# A nanobody against a CheC-like protein domain

## The starting design and how it sits

The target is a CheC-like protein domain-containing protein from Pseudomonadota, and the binder is a nanobody, a single antibody domain that reaches its target mainly through three loops. Every structure and every outcome below is computed by a structural model, not measured; the effects are plausible but untested.

Target sequence: MANKIQISELQSDAITELLNIGMGHAASSLSNMVGSEVKLSIPSIELLSRAEAARRISIDPYRRVAAIRQRFYGPFWGDALLLLPQDKSLELVRILVKEEAPLEMLMALEQDALTEIGNVILGCCLGSFGNILAHEITSELPVFLTGSAIEILLGNNHSHSSDDIVMFLRMDFILQAKDIEGYVAFILEIASIDKFKAKVDEYFGLS

Starting design: EVQLVESGGGVVQPGGSLRLSCVASRITYRLTGMAWYRQTPGNQRDWLATITSNGVTAYADSVKGRFTVSRDNAKNTVYLQMNSLRPEDTALYYCRDVIRDYWGQGTLVTVSS

This is the structural model for those sequences.
């Protein structure tokens, strides 16, 4: 079925390579922080509504998610996100704390822990994207969020429409031996998609 | 190579008060969730209190009501106010950046008559 906005096979391969490089650096940094090997999925690249993107993050619409969201700007723009199911987020906090801690202490530290992980991971990814595409990418301070996946992707009270089409770039990560899974995602709004594609084409010589 | 630096320790009589401070050695280092611990000779470090970057606090039962953890983010400083001190509070007191696992060298508190 034809799409109004399309990504060529060459563009898809180039974007996949960009994600693999950025996420490889991020995974190495996360492995060092947690002292455990991190495995990455094959990147996915989809043109979806925000509602459909939320379903890709969580099949269970009632499962709570903890997230770091970071708006970025440059020759293209969007949101970078680090997301985990909230129960797995708290397990990650326990690993970082490196000692037994009461649940209420772990819950209180969740924001601090995810913000630090998000700074490292999203910073690595956005830094790699800027280096590879030879353009400066800047970002806002990260925002810690909890809720359902749809609540996180739509923002509070009409920041975005669930029907808006976005480019949804996702890679899953798994901390081996700990059974902790999470996601790194990049969401580009429709106005940004063509600018992003143009920069990818320019760098990879596809134009 | 961030070093946390505790200060404010000393000798105080039972029932007295002290306020400990913890700062980072580098101005650009932003403190995250911070905690206070103490250690007596021959024992493991005991957790006392935690304060998150946004001000949420938690306390060990042994110090609840006597100790108060606070922070001043503009000064990048965390405090431990210790009131109603007892001889068993005599220990070396450490601050820790809980997420990054950095520790200070400690400041000695002695409570004796």

Residues are numbered sequentially along each chain. The nanobody sits mainly on a helical stretch of the target running from Glu104 to Val120, with a neighboring patch at Leu96 to Glu99. Binder Gly33, in the first loop, hydrogen-bonds through its backbone to target Asp112. In the second loop, Thr50 packs on Met105 and Leu109, Thr52 on Ala108, and Ser53 hydrogen-bonds to Asp112. In the third loop, Arg96 forms a salt bridge with target Glu99, Ile99 packs among Leu109, Asp112, Ala113 and Glu116, Arg100 pairs with Glu116, and Asp101 pairs with target Lys98. Framework residues Tyr37 and Trp47 add contacts to Glu99 and Met105.

## First and second loops around Asp112

The mutations glycine 33 to alanine and threonine 52 to serine strengthen binding to the target, according to the model. Gly33 gives a backbone hydrogen bond to target Asp112, whereas Ala33 packs against that residue instead. Thr52 packs on target Ala108; the smaller Ser52 makes only slight contact with Ala108, Leu109 and Asp112. The contacts look no richer than before, so they do not explain the gain. Both mutations carry forward in the best design so far.

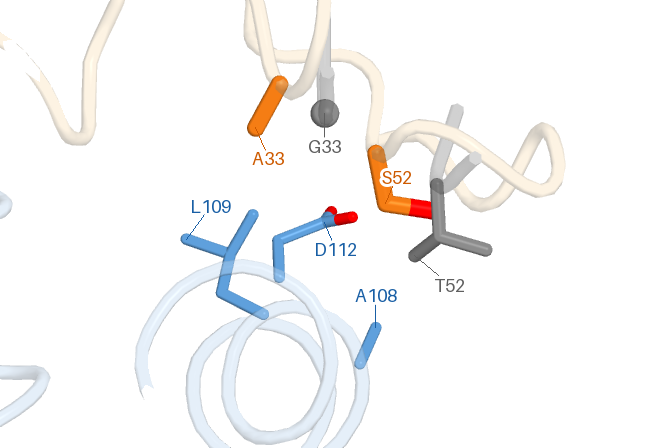
Threonine 52 to serine and glycine 33 to alanine near target Ala108, Leu109 and Asp112, with old side chains gray, new ones orange and target residues blue. These views use one predicted model apiece and draw its polar contacts as dashes; the text counts only contacts that most of the models share.

Adding threonine 50 to alanine, serine 52 to tryptophan and serine 53 to lysine to the binder should, by the model's estimate, make binding much weaker. In the best design so far, Thr50 packs on target Met105 and Leu109, Ser52 lies lightly against the helix, and Ser53 hydrogen-bonds to Asp112. The model finds no dependable placement for the replacements. Tryptophan's bulk at position 52 may be one difficulty, but the three effects cannot be separated. None is kept.

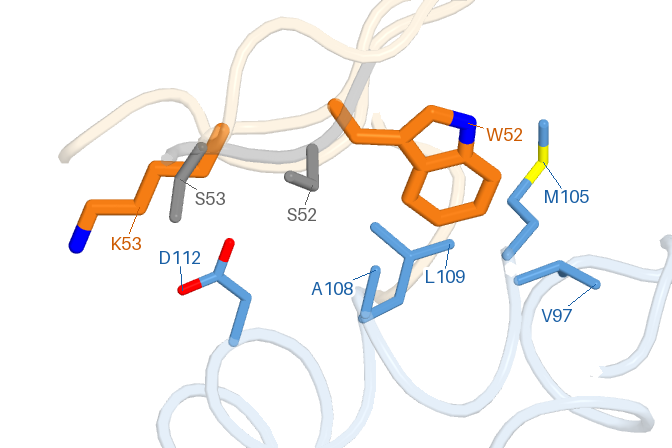
Serine 52 to tryptophan and serine 53 to lysine, with target Val97, Met105, Ala108, Leu109 and Asp112.

The next design combines alanine 33 to asparagine, threonine 50 to tyrosine and valine 56 to tyrosine, and is likely a severe setback. Asn33 touches target Leu109 as well as Asp112, Tyr50 adds Ala108 to its contacts with Met105 and Leu109, and Tyr56 stays on Ala108, as Val56 does. Elsewhere, binder Ile99 gains contact with Leu109 and Trp103 with Glu99, but Ser53 loses its backbone hydrogen bond to Asp112. The larger side chains may disturb that bond while adding surface contact. The best design so far is unchanged.

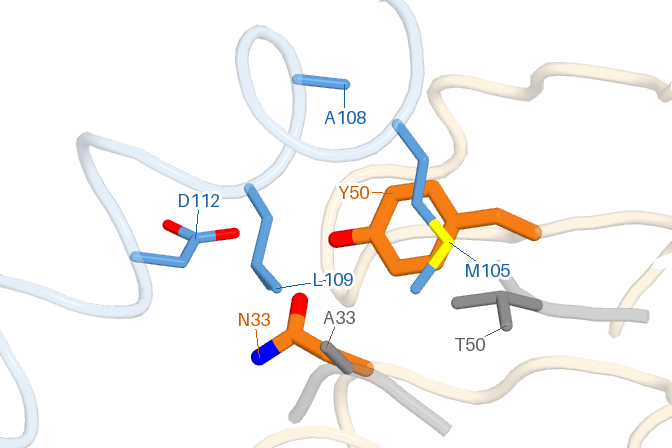
Threonine 50 to tyrosine and alanine 33 to asparagine, with target Met105, Ala108, Leu109 and Asp112.

## The third loop and its neighbors

The variant of the binder with valine 56 to isoleucine, isoleucine 99 to alanine and aspartate 101 to glutamate is predicted to lose much of its affinity. Before the change, Val56 packs on target Ala108, Ile99 on Asp112, Ala113 and Glu116, and Asp101 forms a salt bridge with Lys98. None of the three contacts can be read reliably afterward. Alanine offers less nonpolar surface than isoleucine, a likely contributor, though the other two mutations may share the blame. The set is dropped.

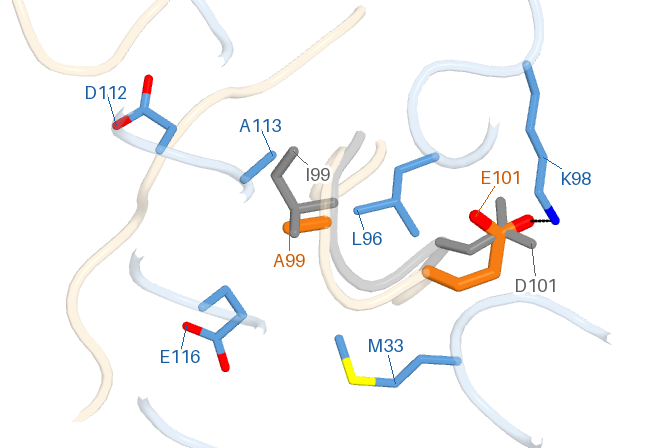
Isoleucine 99 to alanine and aspartate 101 to glutamate, with target Met33, Leu96, Lys98, Asp112, Ala113 and Glu116.

Alanine 33 to tyrosine, serine 52 to phenylalanine and serine 53 to lysine on the target: a probable large impairment. Ala33 and Ser52 are small residues lying close to target Asp112, and Ser53 hydrogen-bonds to it. With the replacements, the model no longer settles on a trustworthy arrangement. Two bulky aromatic rings may be too large for this close approach, although the lysine changes at the same time. The best design so far stands.

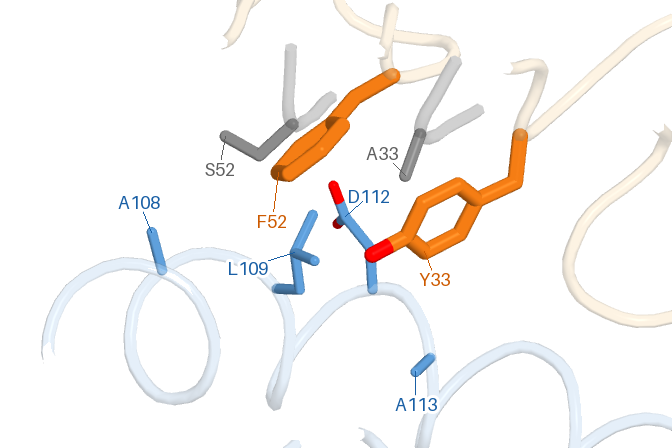
Alanine 33 to tyrosine and serine 52 to phenylalanine, with target Ala108, Leu109, Asp112 and Ala113.

The mutations serine 53 to alanine, threonine 57 to glutamine and arginine 96 to tryptophan weaken binding to the target in the prediction. Ala53 keeps the backbone hydrogen bond to Asp112 but loses the one made by serine's side chain. Position 57 only grazes Met105 before and after. Arg96 hydrogen-bonds to the backbone of target Leu96 and Val97, despite lying near the like-charged Lys98; Trp96 packs on Lys98 instead. The lost hydrogen bonds probably matter, but their separate shares are unknown. The design is set aside.

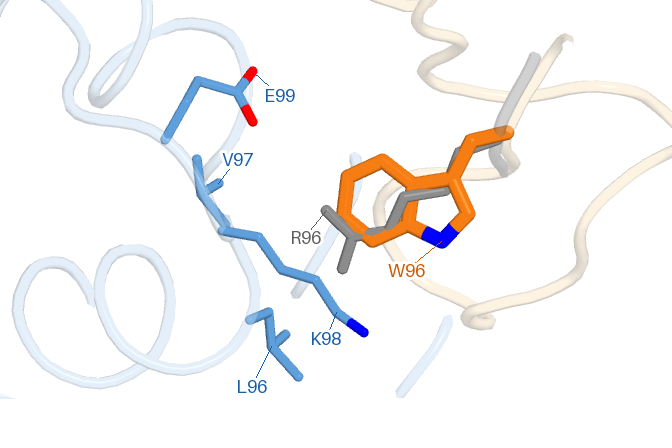
Arginine 96 to tryptophan, with target Leu96, Val97, Lys98 and Glu99.

## Asp112 and the neighboring helix surface

Adding alanine 33 to glycine and serine 53 to threonine to the binder should, in the model's view, make binding tighter. Gly33 restores the backbone hydrogen bond to target Asp112 in place of alanine's packing. Thr53 keeps both of serine's hydrogen bonds to Asp112, one from the backbone and one from the side chain, and also packs against that residue. Threonine's extra methyl group plausibly supplies this added contact. Both mutations enter the best design so far, with Ser52 retained.

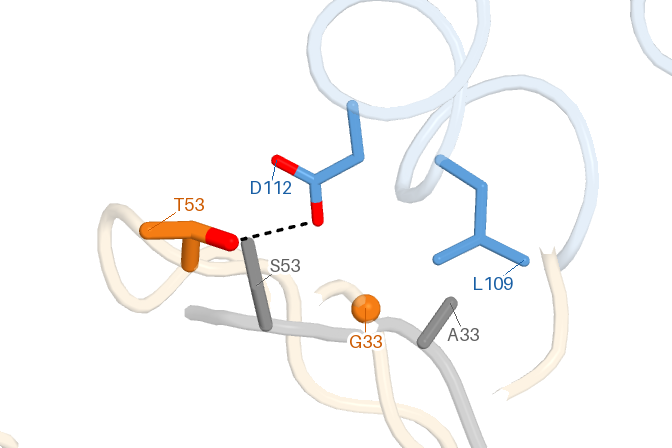
Serine 53 to threonine and alanine 33 to glycine, with target Leu109 and Asp112.

Glycine 33 to aspartate with isoleucine 99 to glycine is likely a major setback. Gly33 hydrogen-bonds through its backbone to target Asp112, while Ile99 packs on Asp112, Ala113 and Glu116. The altered design has no pose firm enough to show what replaces these contacts. Placing a negative charge beside Asp112 would be expected to cause repulsion, but losing the isoleucine side chain could be just as costly. Neither mutation is carried forward.

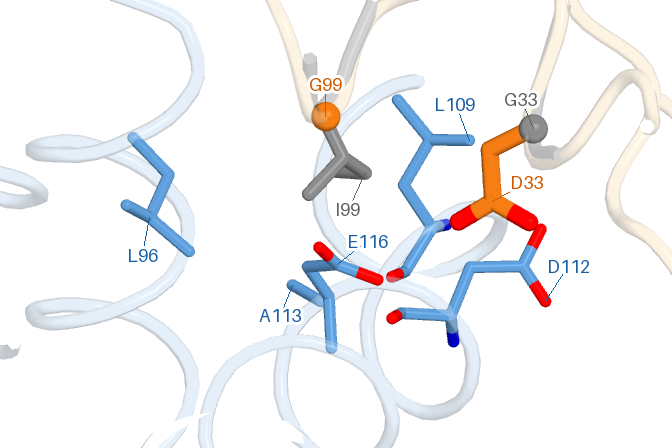
Isoleucine 99 to glycine and glycine 33 to aspartate, laid onto the earlier design's pose, with target Leu96, Leu109, Asp112, Ala113 and Glu116.

The variant of the binder with serine 52 to tyrosine, valine 56 to isoleucine and arginine 100 to lysine is expected to lose a great deal of affinity. Ser52 lies lightly beside target Ala108 and Asp112, Val56 packs on Ala108, and Arg100 both packs on and forms a salt bridge with Glu116. The new contacts are unresolved. Lysine preserves the positive charge, so loss of charge is not the explanation; tyrosine's size at position 52 is a plausible one. The best design so far remains in place.

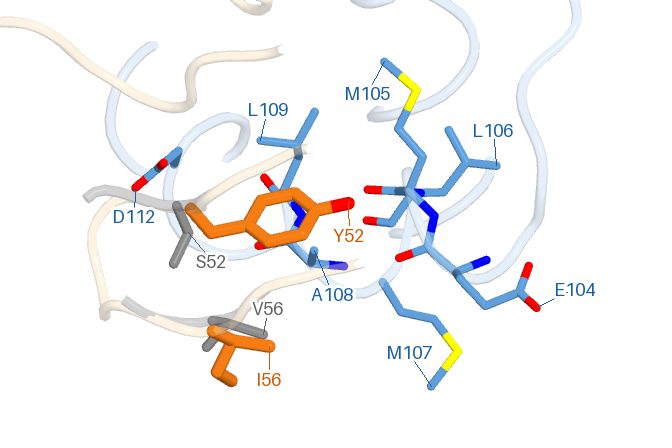
Serine 52 to tyrosine and valine 56 to isoleucine, laid onto the earlier design's pose, with target Glu104, Met105, Leu106, Met107, Ala108, Leu109 and Asp112.

## Glu116 and the ends of the contact surface

Arginine 30 to serine, alanine 58 to valine and arginine 100 to tryptophan on the target: a probable improvement. Position 30 has no steady target contact in either form. Val58 keeps alanine's contact with Glu104 and adds Met105. Trp100 gives up arginine's salt bridge with Glu116 but hydrogen-bonds to it and packs on Met33, Glu116 and Val120. Nearby, Thr32 gains contact with Glu116 and Asp101 with Lys98, while binder Val98 loses Met105. The broader nonpolar contact of tryptophan may help, but the gain belongs to the set. All three mutations carry forward.

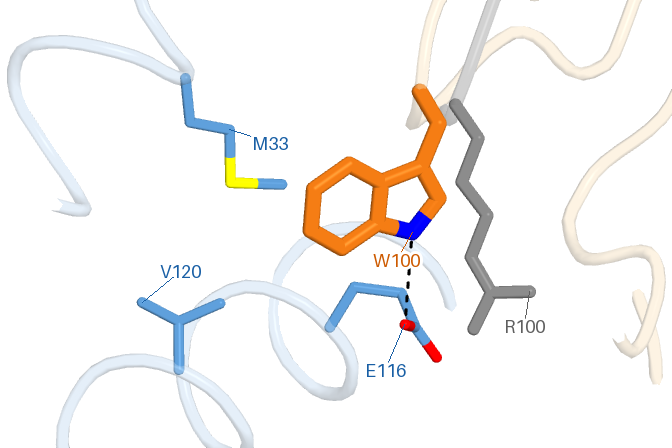
Arginine 100 to tryptophan, with target Met33, Glu116 and Val120.

The mutations serine 52 to glycine and valine 58 to alanine leave binding to the target essentially unchanged, as modeled. Gly52 retains the slight contact with target Ala108 and Asp112, while Ala58 keeps Glu104 but loses Met105. Gly33's backbone hydrogen bond to Asp112, Arg96's bond to the backbone of Leu96, and Asp101's contact with Lys98 also disappear. Such losses might be expected to lower the predicted affinity, so the contacts do not account for the result. The best design so far keeps Ser52 and Val58.

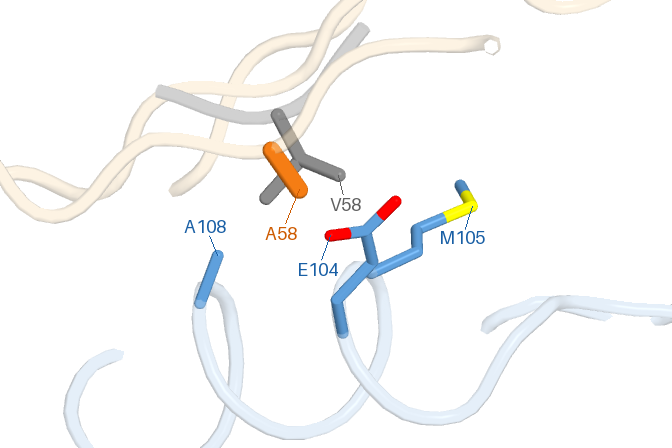
Valine 58 to alanine, with target Glu104, Met105 and Ala108.

Adding threonine 32 to leucine, serine 52 to lysine and valine 58 to leucine to the binder should make binding much weaker, the model predicts. Thr32 packs on target Glu116, Ser52 sits lightly by Ala108 and Asp112, and Val58 packs on Glu104 and Met105. Their replacements have no clearly defined contacts. Lysine's charge could suit Asp112, but its longer side chain may not fit where serine does. No mutation is isolated, and none is kept.

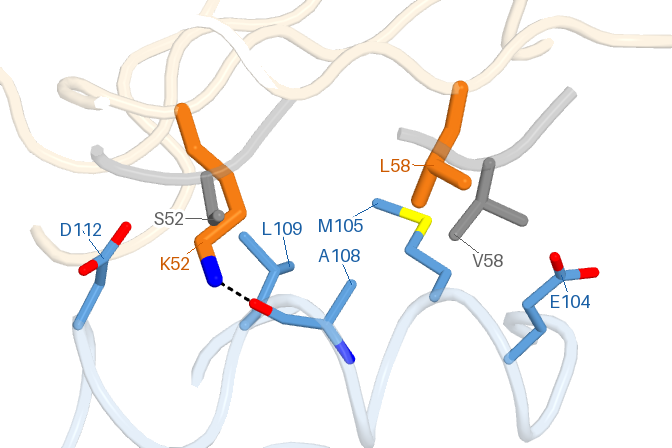
Serine 52 to lysine and valine 58 to leucine, with target Glu104, Met105, Ala108, Leu109 and Asp112.

## Polar and nonpolar contacts across the loops

Threonine 32 to lysine with threonine 50 to valine is likely a wash. Lys32 keeps threonine's packing on target Glu116 and adds a salt bridge, as its opposite charge allows. Val50 preserves the contacts with Met105 and Leu109, consistent with its similar size to threonine. Why the added salt bridge brings no predicted gain is not clear from the contacts. The best design so far retains both threonines.

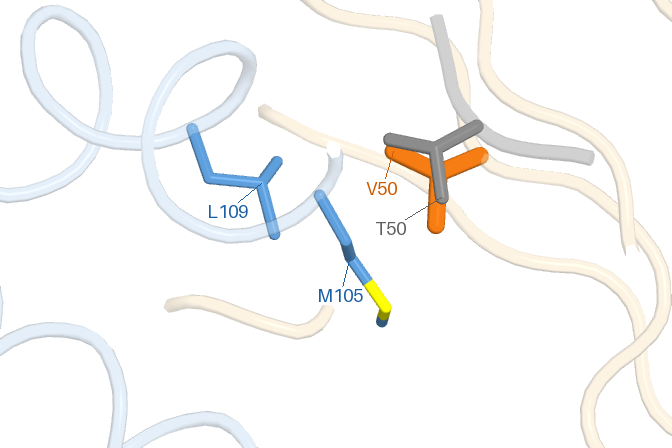
Threonine 50 to valine, with target Met105 and Leu109.

The variant of the binder with serine 52 to methionine, threonine 53 to asparagine and isoleucine 99 to lysine is predicted to lose affinity heavily. Thr53 supplies two hydrogen bonds and packing at target Asp112, while Ile99 packs on Asp112, Ala113 and Glu116. The model gives no reliable view of the new interface. Replacing nonpolar isoleucine with charged lysine probably sacrifices favorable packing, but the changes at 52 and 53 may also contribute. The set is not adopted.

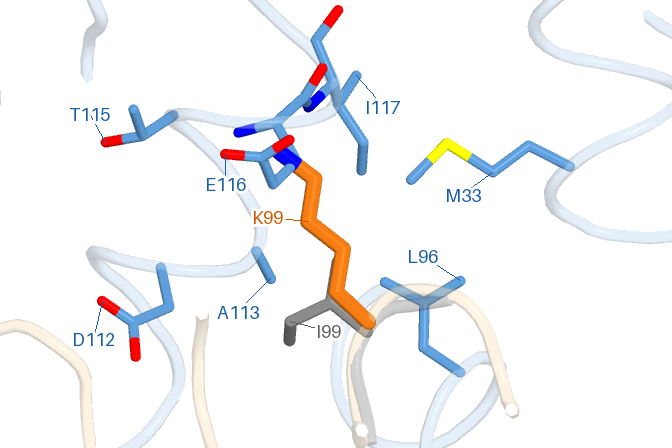
Isoleucine 99 to lysine, laid onto the earlier design's pose, with target Met33, Leu96, Asp112, Ala113, Thr115, Glu116 and Ile117.

Serine 52 to histidine and arginine 96 to glutamine on the target: a probable large impairment. Ser52 touches Ala108 and Asp112 only lightly, whereas Arg96 hydrogen-bonds to the backbone of target Leu96 and Val97 and forms a salt bridge with Glu99. The replacements cannot be placed with assurance. Uncharged glutamine cannot supply that salt bridge, a likely cost, though histidine's larger side chain may matter too. The best design so far is retained.

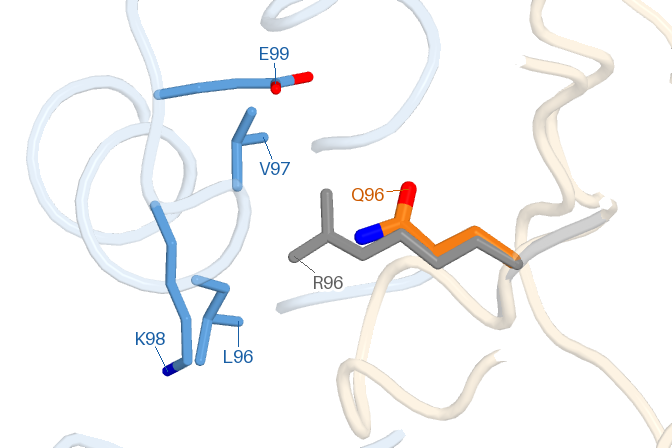
Arginine 96 to glutamine, laid onto the earlier design's pose, with target Leu96, Val97, Lys98 and Glu99.

## The final design

The overall best is the design that joined Ser30, Val58 and Trp100 to the earlier Ser52 and Thr53, with Gly33 as at the start. It is predicted to bind far better than the starting design.

Final design: EVQLVESGGGVVQPGGSLRLSCVASRITYSLTGMAWYRQTPGNQRDWLATISTNGVTVYADSVKGRFTVSRDNAKNTVYLQMNSLRPEDTALYYCRDVIWDYWGQGTLVTVSS

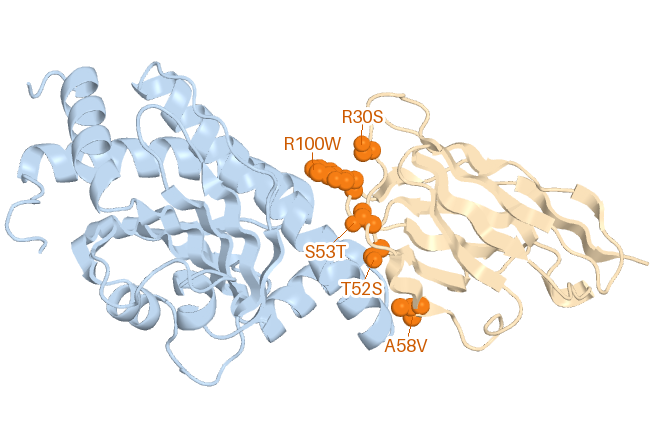
The whole final complex, with the target pale blue, the binder pale orange, and side chains that differ from the start shown as orange spheres.

## What this target wants from a binder

The predictions favor a close, polar approach to target Asp112. Glycine at binder position 33 and threonine at 53 serve this best here. Alanine at 33 is also tolerated, while larger residues at that position appear only in combinations predicted to be much weaker. Position 52 favors small serine or glycine. Every large side chain tried there accompanies a steep predicted loss, though always alongside other mutations.

Along the helix, position 50 suits threonine or valine against Met105 and Leu109. Valine at 56 and isoleucine at 99 are best kept, since all their replacements fall in sets with much lower predicted affinity. Valine at 58 adds contact with Met105, but its separate value is doubtful because a design with alanine there is predicted to do about equally well.

At the edges, arginine at 96 is favored for its hydrogen bonds and its salt bridge with Glu99. Tryptophan at 100 is promising beside Met33, Glu116 and Val120, although its benefit is not isolated. Threonine suffices at 32, where an added positive charge brings no clear predicted gain. The main things to avoid are bulk at positions 33 and 52, negative charge facing Asp112, and loss of the nonpolar side chain at 99. These remain cautious lessons, because every one comes from mutations made together.